Reshaping a nanobody interface against MepB

Target, the MepB protein from Bacillota: MDDKNFIRYIGDYRVHDSSIETILQNEDIIQVYLISNENEKIIVTFIDVKSMKSNRPEGMILYSISEMKEQPPFRKFIFVNWDEDNDASLEIIAKDCIFNN

Starting nanobody: DVQLVESGGGVVQPGGSLRLSCVASGYRVGDVKNGWYRQAPGKEREKVAHIYLYDKTDYADSAKGRFTISRDESKNTVYLQMNSLRPEDTAAYYCRATNHLFRVSYWGQGTLVTVSS

This is the structural model for those sequences.
Amino acid sequence: MDDKNFIRYIGDYRVHDSSIETILQNEDIIQVYLISNENEKIIVTFIDVKSMKSNRPEGMILYSISEMKEQPPFRKFIFVNWDEDNDASLEIIAKDCIFNN
Amino acid sequence: DVQLVESGGGVVQPGGSLRLSCVASGYRVGDVKNGWYRQAPGKEREKVAHIYLYDKTDYADSAKGRFTISRDESKNTVYLQMNSLRPEDTAAYYCRATNHLFRVSYWGQGTLVTVSS
Repeated sequence: MDDKNFIRYIGDYRVHDSSIETILQNEDIIQVYLISNENEKIIVTFIDVKSMKSNRPEGMILYSISEMKEQPPFRKFIFVNWDEDNDASLEIIAKDCIFNN
Repeated sequence: DVQLVESGGGVVQPGGSLRLSCVASGYRVGDVKNGWYRQAPGKEREKVAHIYLYDKTDYADSAKGRFTISRDESKNTVYLQMNSLRPEDTAAYYCRATNHLFRVSYWGQGTLVTVSS
């Protein structure tokens, strides 16, 4: 398995076991609202979004948000599905990522 | 290539302790879910312990309070410390790594633990 493309985890421990509540897009900004396993609301904001690829992302329980190598100036972010038995997915390519809360 | 190699099994008396090791290559143990499973003769393989991102842990009821899963990223190794061993802990013990990003799991070949007087 090719881990050489992995750069870092986005956010902190609260991302693990969180779920995607909703995804809001306004022009080239995407806000992903997470709710932690302790019911804390978390917002991850993506700036200058180039693409979003998803498959039933709302309700997905996260193992992590992982940044993967991408051609500059863009950055690639994968919302990693905790559940081994379903194919829910969310991938965002953008210039910047801001973890608020 | 991915490889998981267990060691540390053996024969111990009831009440004794063993530390199992799972040395990983081809991935970083900090980037995956790591687990220990066991299978006694004639029984199904069952979860013993998991360690997740941020060192969050989870144990089967039969292991709680007696077994501790941990990892050492500098040695790329996952451990299972087993204390207060009982005859019913006799089994083959397997480590498992799950990479949720790529949706793939790997198993070791197992190490035998025998608890007998």

The site on MepB includes an N-terminal stretch from M1 to D17, a largely hydrophobic surface around Y63, V80 and W82, and an acidic loop carrying E84. All three nanobody CDRs reach it. Both chains are numbered sequentially, not by an antibody scheme. The structures and outcomes here are all computed, not measured. Each variant is compared with the parent, the best design so far.

Variant 1. H100L/S105Y changes CDR3, where H100 lies against target Y63, W82 and E84 and hydrogen-bonds to the N81 and W82 backbone, while binder S105 grazes E84. Swapped into the parent, the pair boosts predicted binding and is kept. L100 holds the same packing without the hydrogen bonds, and Y105 finds no steady partner. Leucine may suit this aromatic surface, though neither swap is tested alone.

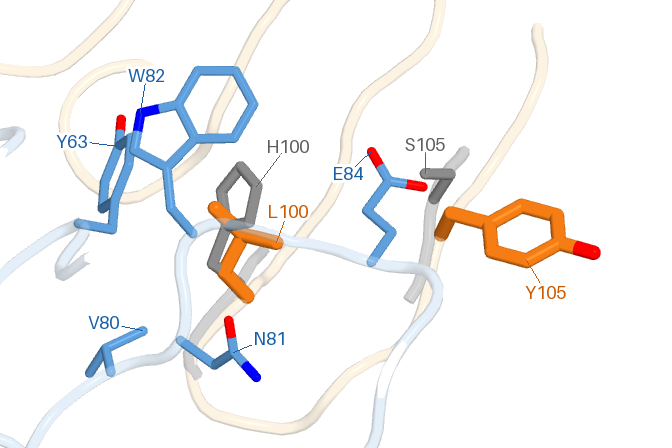
H100L/S105Y near target Y63, W82 and E84, with old side chains gray, new ones orange and target residues blue. Each close-up shows one of several predicted models, with close polar atoms joined by dashes; some don't hold up in repeat predictions, and the text doesn't count them.

Variant 2. Y27G removes a CDR1 ring that only brushes target M1. The nanobody's modelled hold tightens, and the swap carries forward. G27 makes no lasting contact, but binder V32 gains a backbone hydrogen bond to target Y63, while packing on target D12 and V80 is lost. Glycine perhaps lets the loop settle differently.

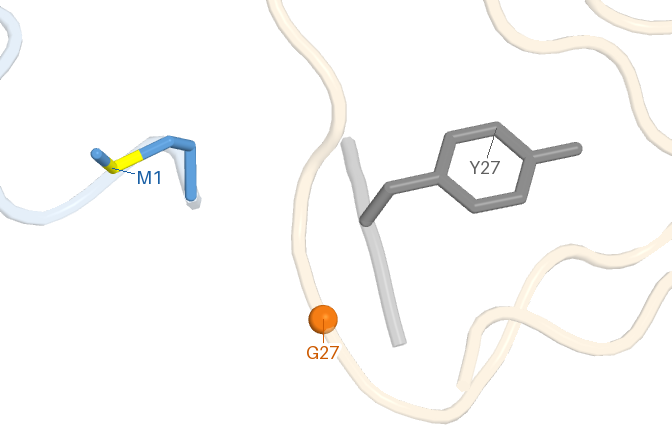
Y27G beside target M1.

Variant 3. D31F replaces a CDR1 aspartate that rests against target Y9 and V80 and hydrogen-bonds to S64 and S66. The predicted complex appears less stable than the parent. F31 meets target F6 instead, and binder V32 loses its backbone bond. The new packing probably fails to repay the lost hydrogen bonds.

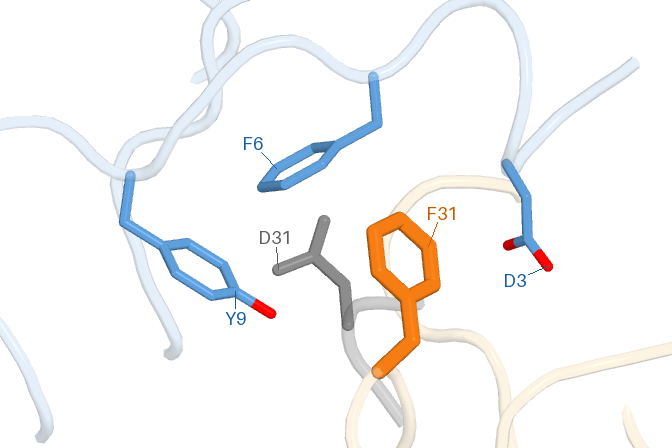
D31F near target D3, F6 and Y9, with the old binder laid onto the new pose.

Variant 4. L100D puts a charge where leucine lies against target Y63, W82 and E84. It severely impairs predicted binding, leaving no reliable pose to inspect. A carboxylate would likely be costly to bury among aromatic rings and beside another acid.

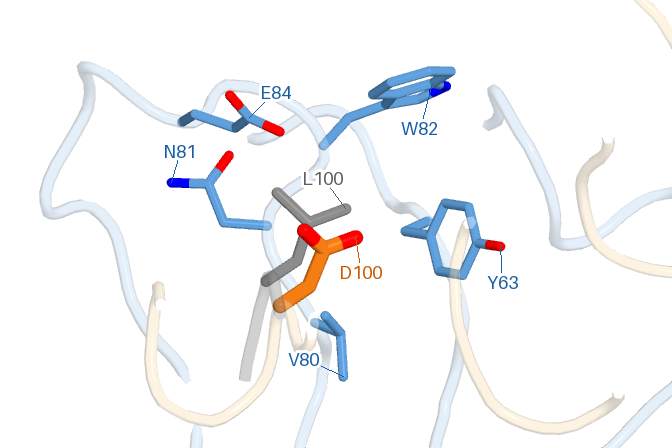
L100D near target Y63, W82 and E84.

Variant 5. L53M/Y54T alters CDR2. L53 contacts target Y9, H16 and Y63, with a backbone hydrogen bond to Y63, and Y54 leans on target Y13 and H16. The computed hold loosens sharply, and the nanobody cannot be placed with confidence. Snug packing around H16 may be lost, but the swaps cannot be judged separately.

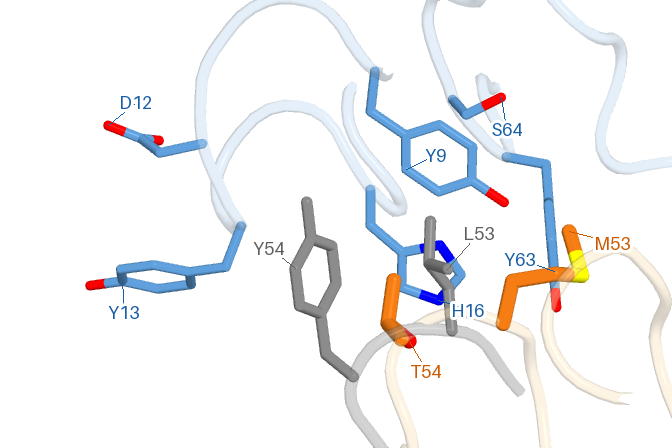
L53M/Y54T laid onto the earlier design's pose, near target Y9, Y13, H16 and Y63.

Variant 6. D31S shortens the aspartate bonded to target S64 and S66 and removes its charge. The modelled complex appears less stable than the parent. S31 only skims target D3 and Y9, suggesting that a small hydroxyl cannot stand in for the carboxylate.

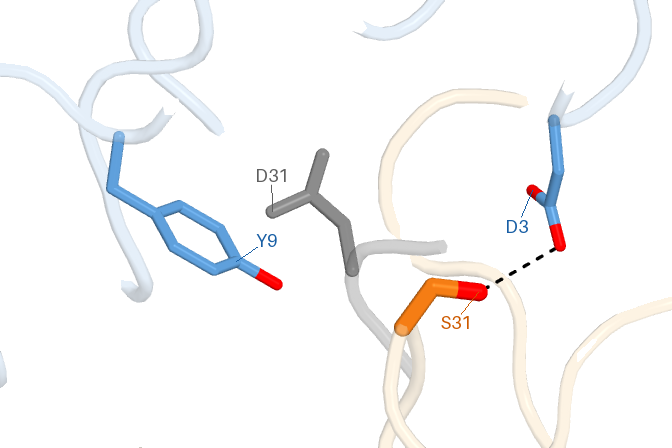
D31S near target D3 and Y9, with the old binder laid onto the new pose.

Variant 7. Y54M/K56T replaces the ring against target Y13 and H16 and the lysine salt-bridged to target D17. The change greatly impairs predicted binding. M54 retains only Y13, and T56 hardly reaches H16. Losing both ring packing and a charge pair is the likely cost.

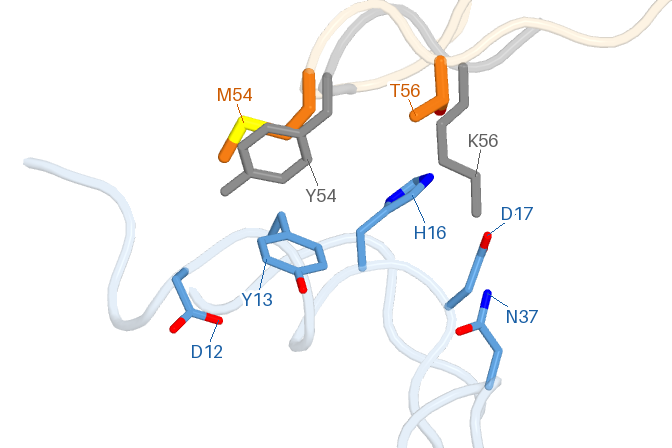
Y54M/K56T near target Y13, H16 and D17.

Variant 8. R96P replaces the CDR3 arginine that forms a salt bridge with target E84. The predicted hold loosens. P96 has no stable contact, binder T98 loses its hydrogen bond to E84, and L100 leaves target W82. New contacts from binder Y54 and Y105 apparently do not compensate, and proline may also distort the loop's base.

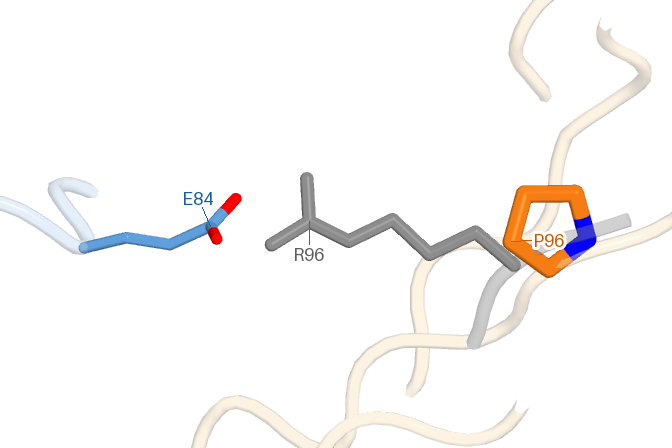
R96P beside target E84.

Variant 9. K33W exchanges a CDR1 lysine that pairs with target E84, lies along W82 and hydrogen-bonds to its backbone. The computed complex appears less stable than the parent. W33 rests on target Y63, and binder T98 also lets go of E84. This position seems to need charge more than aromatic bulk.

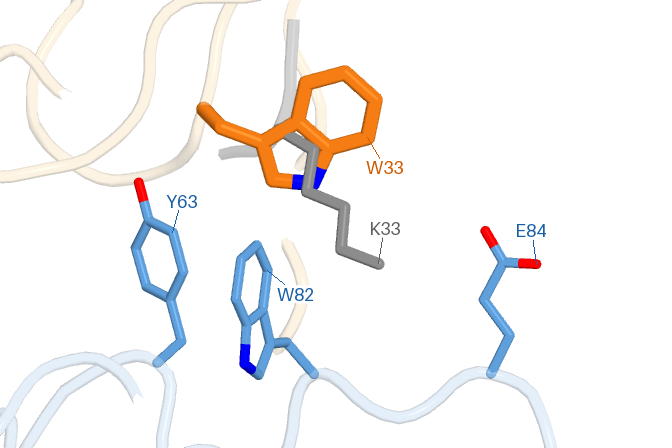
K33W near target Y63, W82 and E84.

Variant 10. G27Y/D31L/L101V/F102Y spans CDR1 and CDR3. G27 has no steady partner, D31 bonds to target S64 and S66, L101 touches target M68 and I78, and F102 touches target M1. Together the swaps boost predicted binding, and all are kept. Y27 now meets M1, L31 lies against target D3, F6 and Y9, V101 reaches target V80, and Y102 contacts M68 and bonds to the target's D2 backbone. Binder R28 gains a salt bridge and backbone bond to D3, though V32 loses its bond to Y63. A broader grip on the target's N-terminus plausibly explains the gain, which belongs to the set.

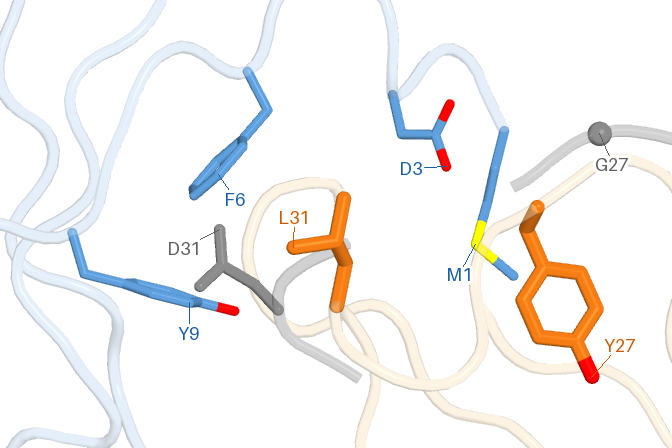
D31L and G27Y near target M1, D3, F6 and Y9, with the old binder laid onto the new pose.

Variant 11. Y27D/L31D/R96H/N99D changes Y27 and N99, both against target M1, along with L31 on target D3, F6 and Y9 and R96 at target E84. The modelled hold loosens greatly. D27 pairs with target K4 and D31 regains the serines, but H96 and D99 disengage, and binder R28 and T98 lose their bonds to D3 and E84. Added negative charge probably suits this acidic site poorly.

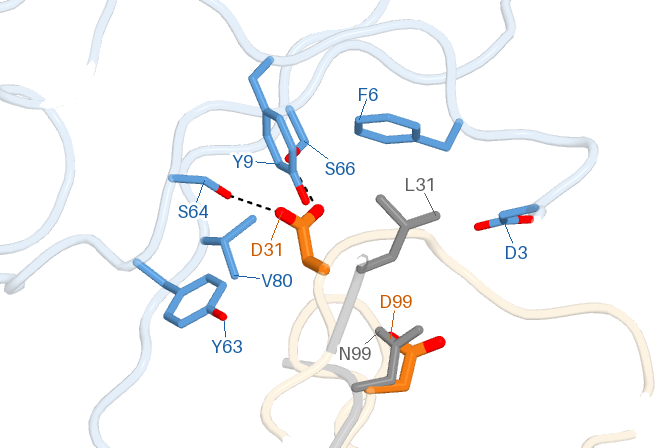
L31D and N99D with target D3, Y9, Y63, S64 and S66.

Variant 12. G30S adds a side chain to a CDR1 glycine whose backbone hydrogen-bonds to target Y9. The predicted complex appears about as stable as the parent, so glycine stays. S30 merely brushes Y9, suggesting that the bond contributes little.

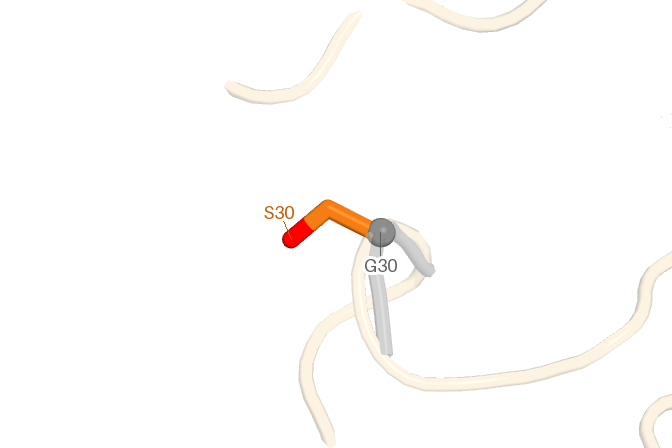
G30S, with no target residue close enough to draw.

Variant 13. Y52F/L53R/R96K/Y102F alters Y52 on target Y63 and W82, L53 on target Y9, H16 and Y63, R96 at target E84, and Y102 at target D2 and M68. The combination severely impairs predicted binding. Most contacts survive, including the salt bridge from K96, although R53 loses H16 and F102 loses the hydrogen bond to D2. Burying arginine may be costly, but the contacts alone do not explain so large a drop.

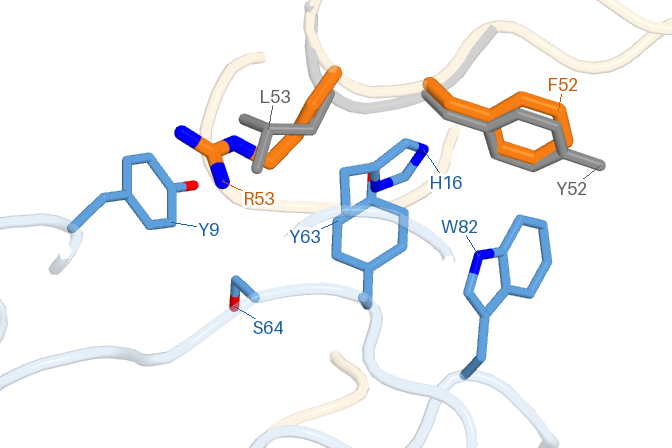
L53R and Y52F near target Y9, H16, Y63 and W82.

Variant 14. T98S trims a methyl from a CDR3 threonine that presses against target E84 and hydrogen-bonds to it. The computed hold tightens, and the swap is kept. S98 preserves the bond without the packing, and binder K33 gains contact with target Y63. The smaller residue may ease crowding around E84.

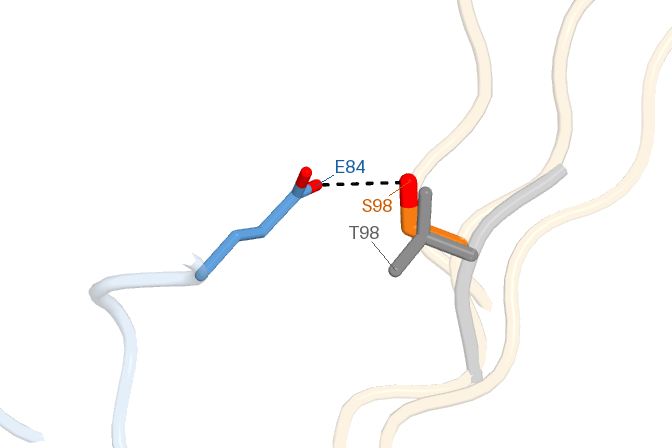
T98S beside target E84.

Variant 15. R28G/L31W/Y52A/Y54E replaces R28, bonded to target D3, L31 on target D3, F6 and Y9, and the tyrosines covering target Y13, H16, Y63 and W82. The modelled complex appears less stable than the parent. G28 makes a backbone bond to target D2, W31 keeps only F6, A52 keeps only Y63, and E54 has no steady partner. The lost packing and salt bridge probably outweigh new contacts from binder K33, H50 and Y102.

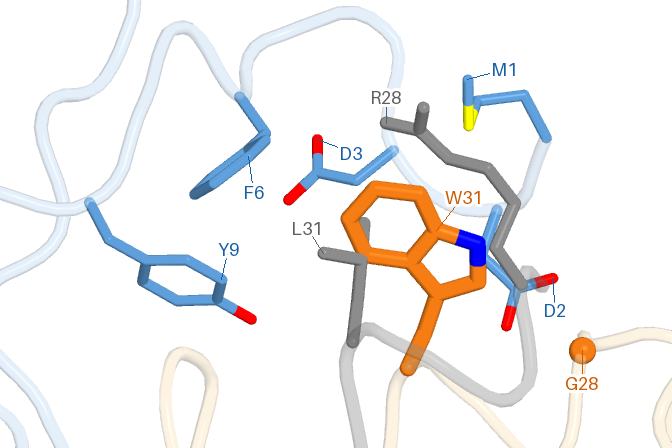
L31W and R28G near target D2, D3, F6 and Y9.

Variant 16. G30S returns in a parent whose G30 only grazes target Y9. It leaves predicted binding essentially unaltered and is not kept. S30 touches Y9 just as lightly, consistent with a peripheral position.

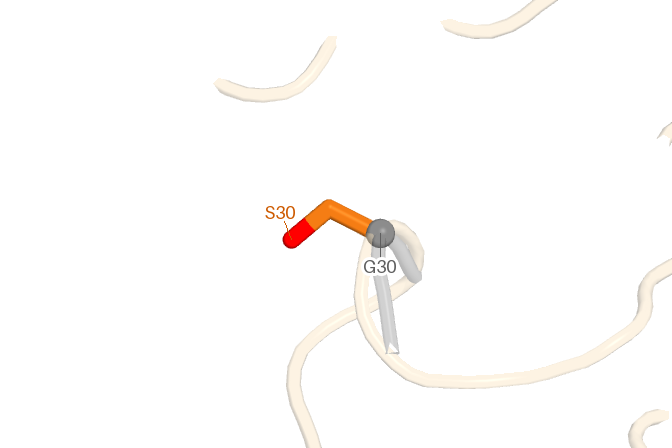
G30S, with no target residue near enough to show.

The best design is variant 14, which carries H100L/S105Y, D31L/L101V/F102Y and T98S, with Y27 restored. Its modelled interface is confident, and it is predicted to bind far better than the start.

Final nanobody: DVQLVESGGGVVQPGGSLRLSCVASGYRVGLVKNGWYRQAPGKEREKVAHIYLYDKTDYADSAKGRFTISRDESKNTVYLQMNSLRPEDTAAYYCRASNLVYRVYYWGQGTLVTVSS

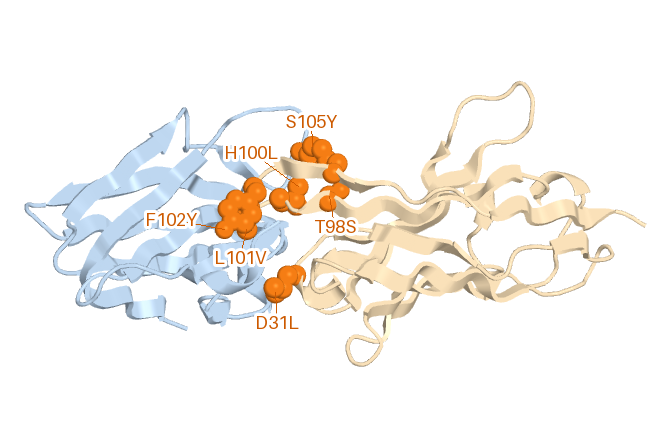
The final complex, with MepB pale blue, the nanobody pale orange and side chains that differ from the start as orange spheres.

The predictions favor hydrophobic cover for MepB's aromatic surface: binder L100 and Y52 over target Y63 and W82, L53 against target Y9, H16 and Y63, and Y54 against target Y13 and H16. Around target E84, they favor positive charges at binder 33 and 96 and a small hydroxyl at 98. Toward the target's N-terminus, M68 and V80, they favor binder Y27, R28, L31, V101 and Y102 as a group. Binder position 30 accepts glycine or serine, whereas 31 is selective, with phenylalanine and serine both faring worse than aspartate. The predictions argue against an acid at 100, tryptophan at 33, proline at 96, and combinations that strip CDR2 of its packing or add several acids opposite this already acidic site.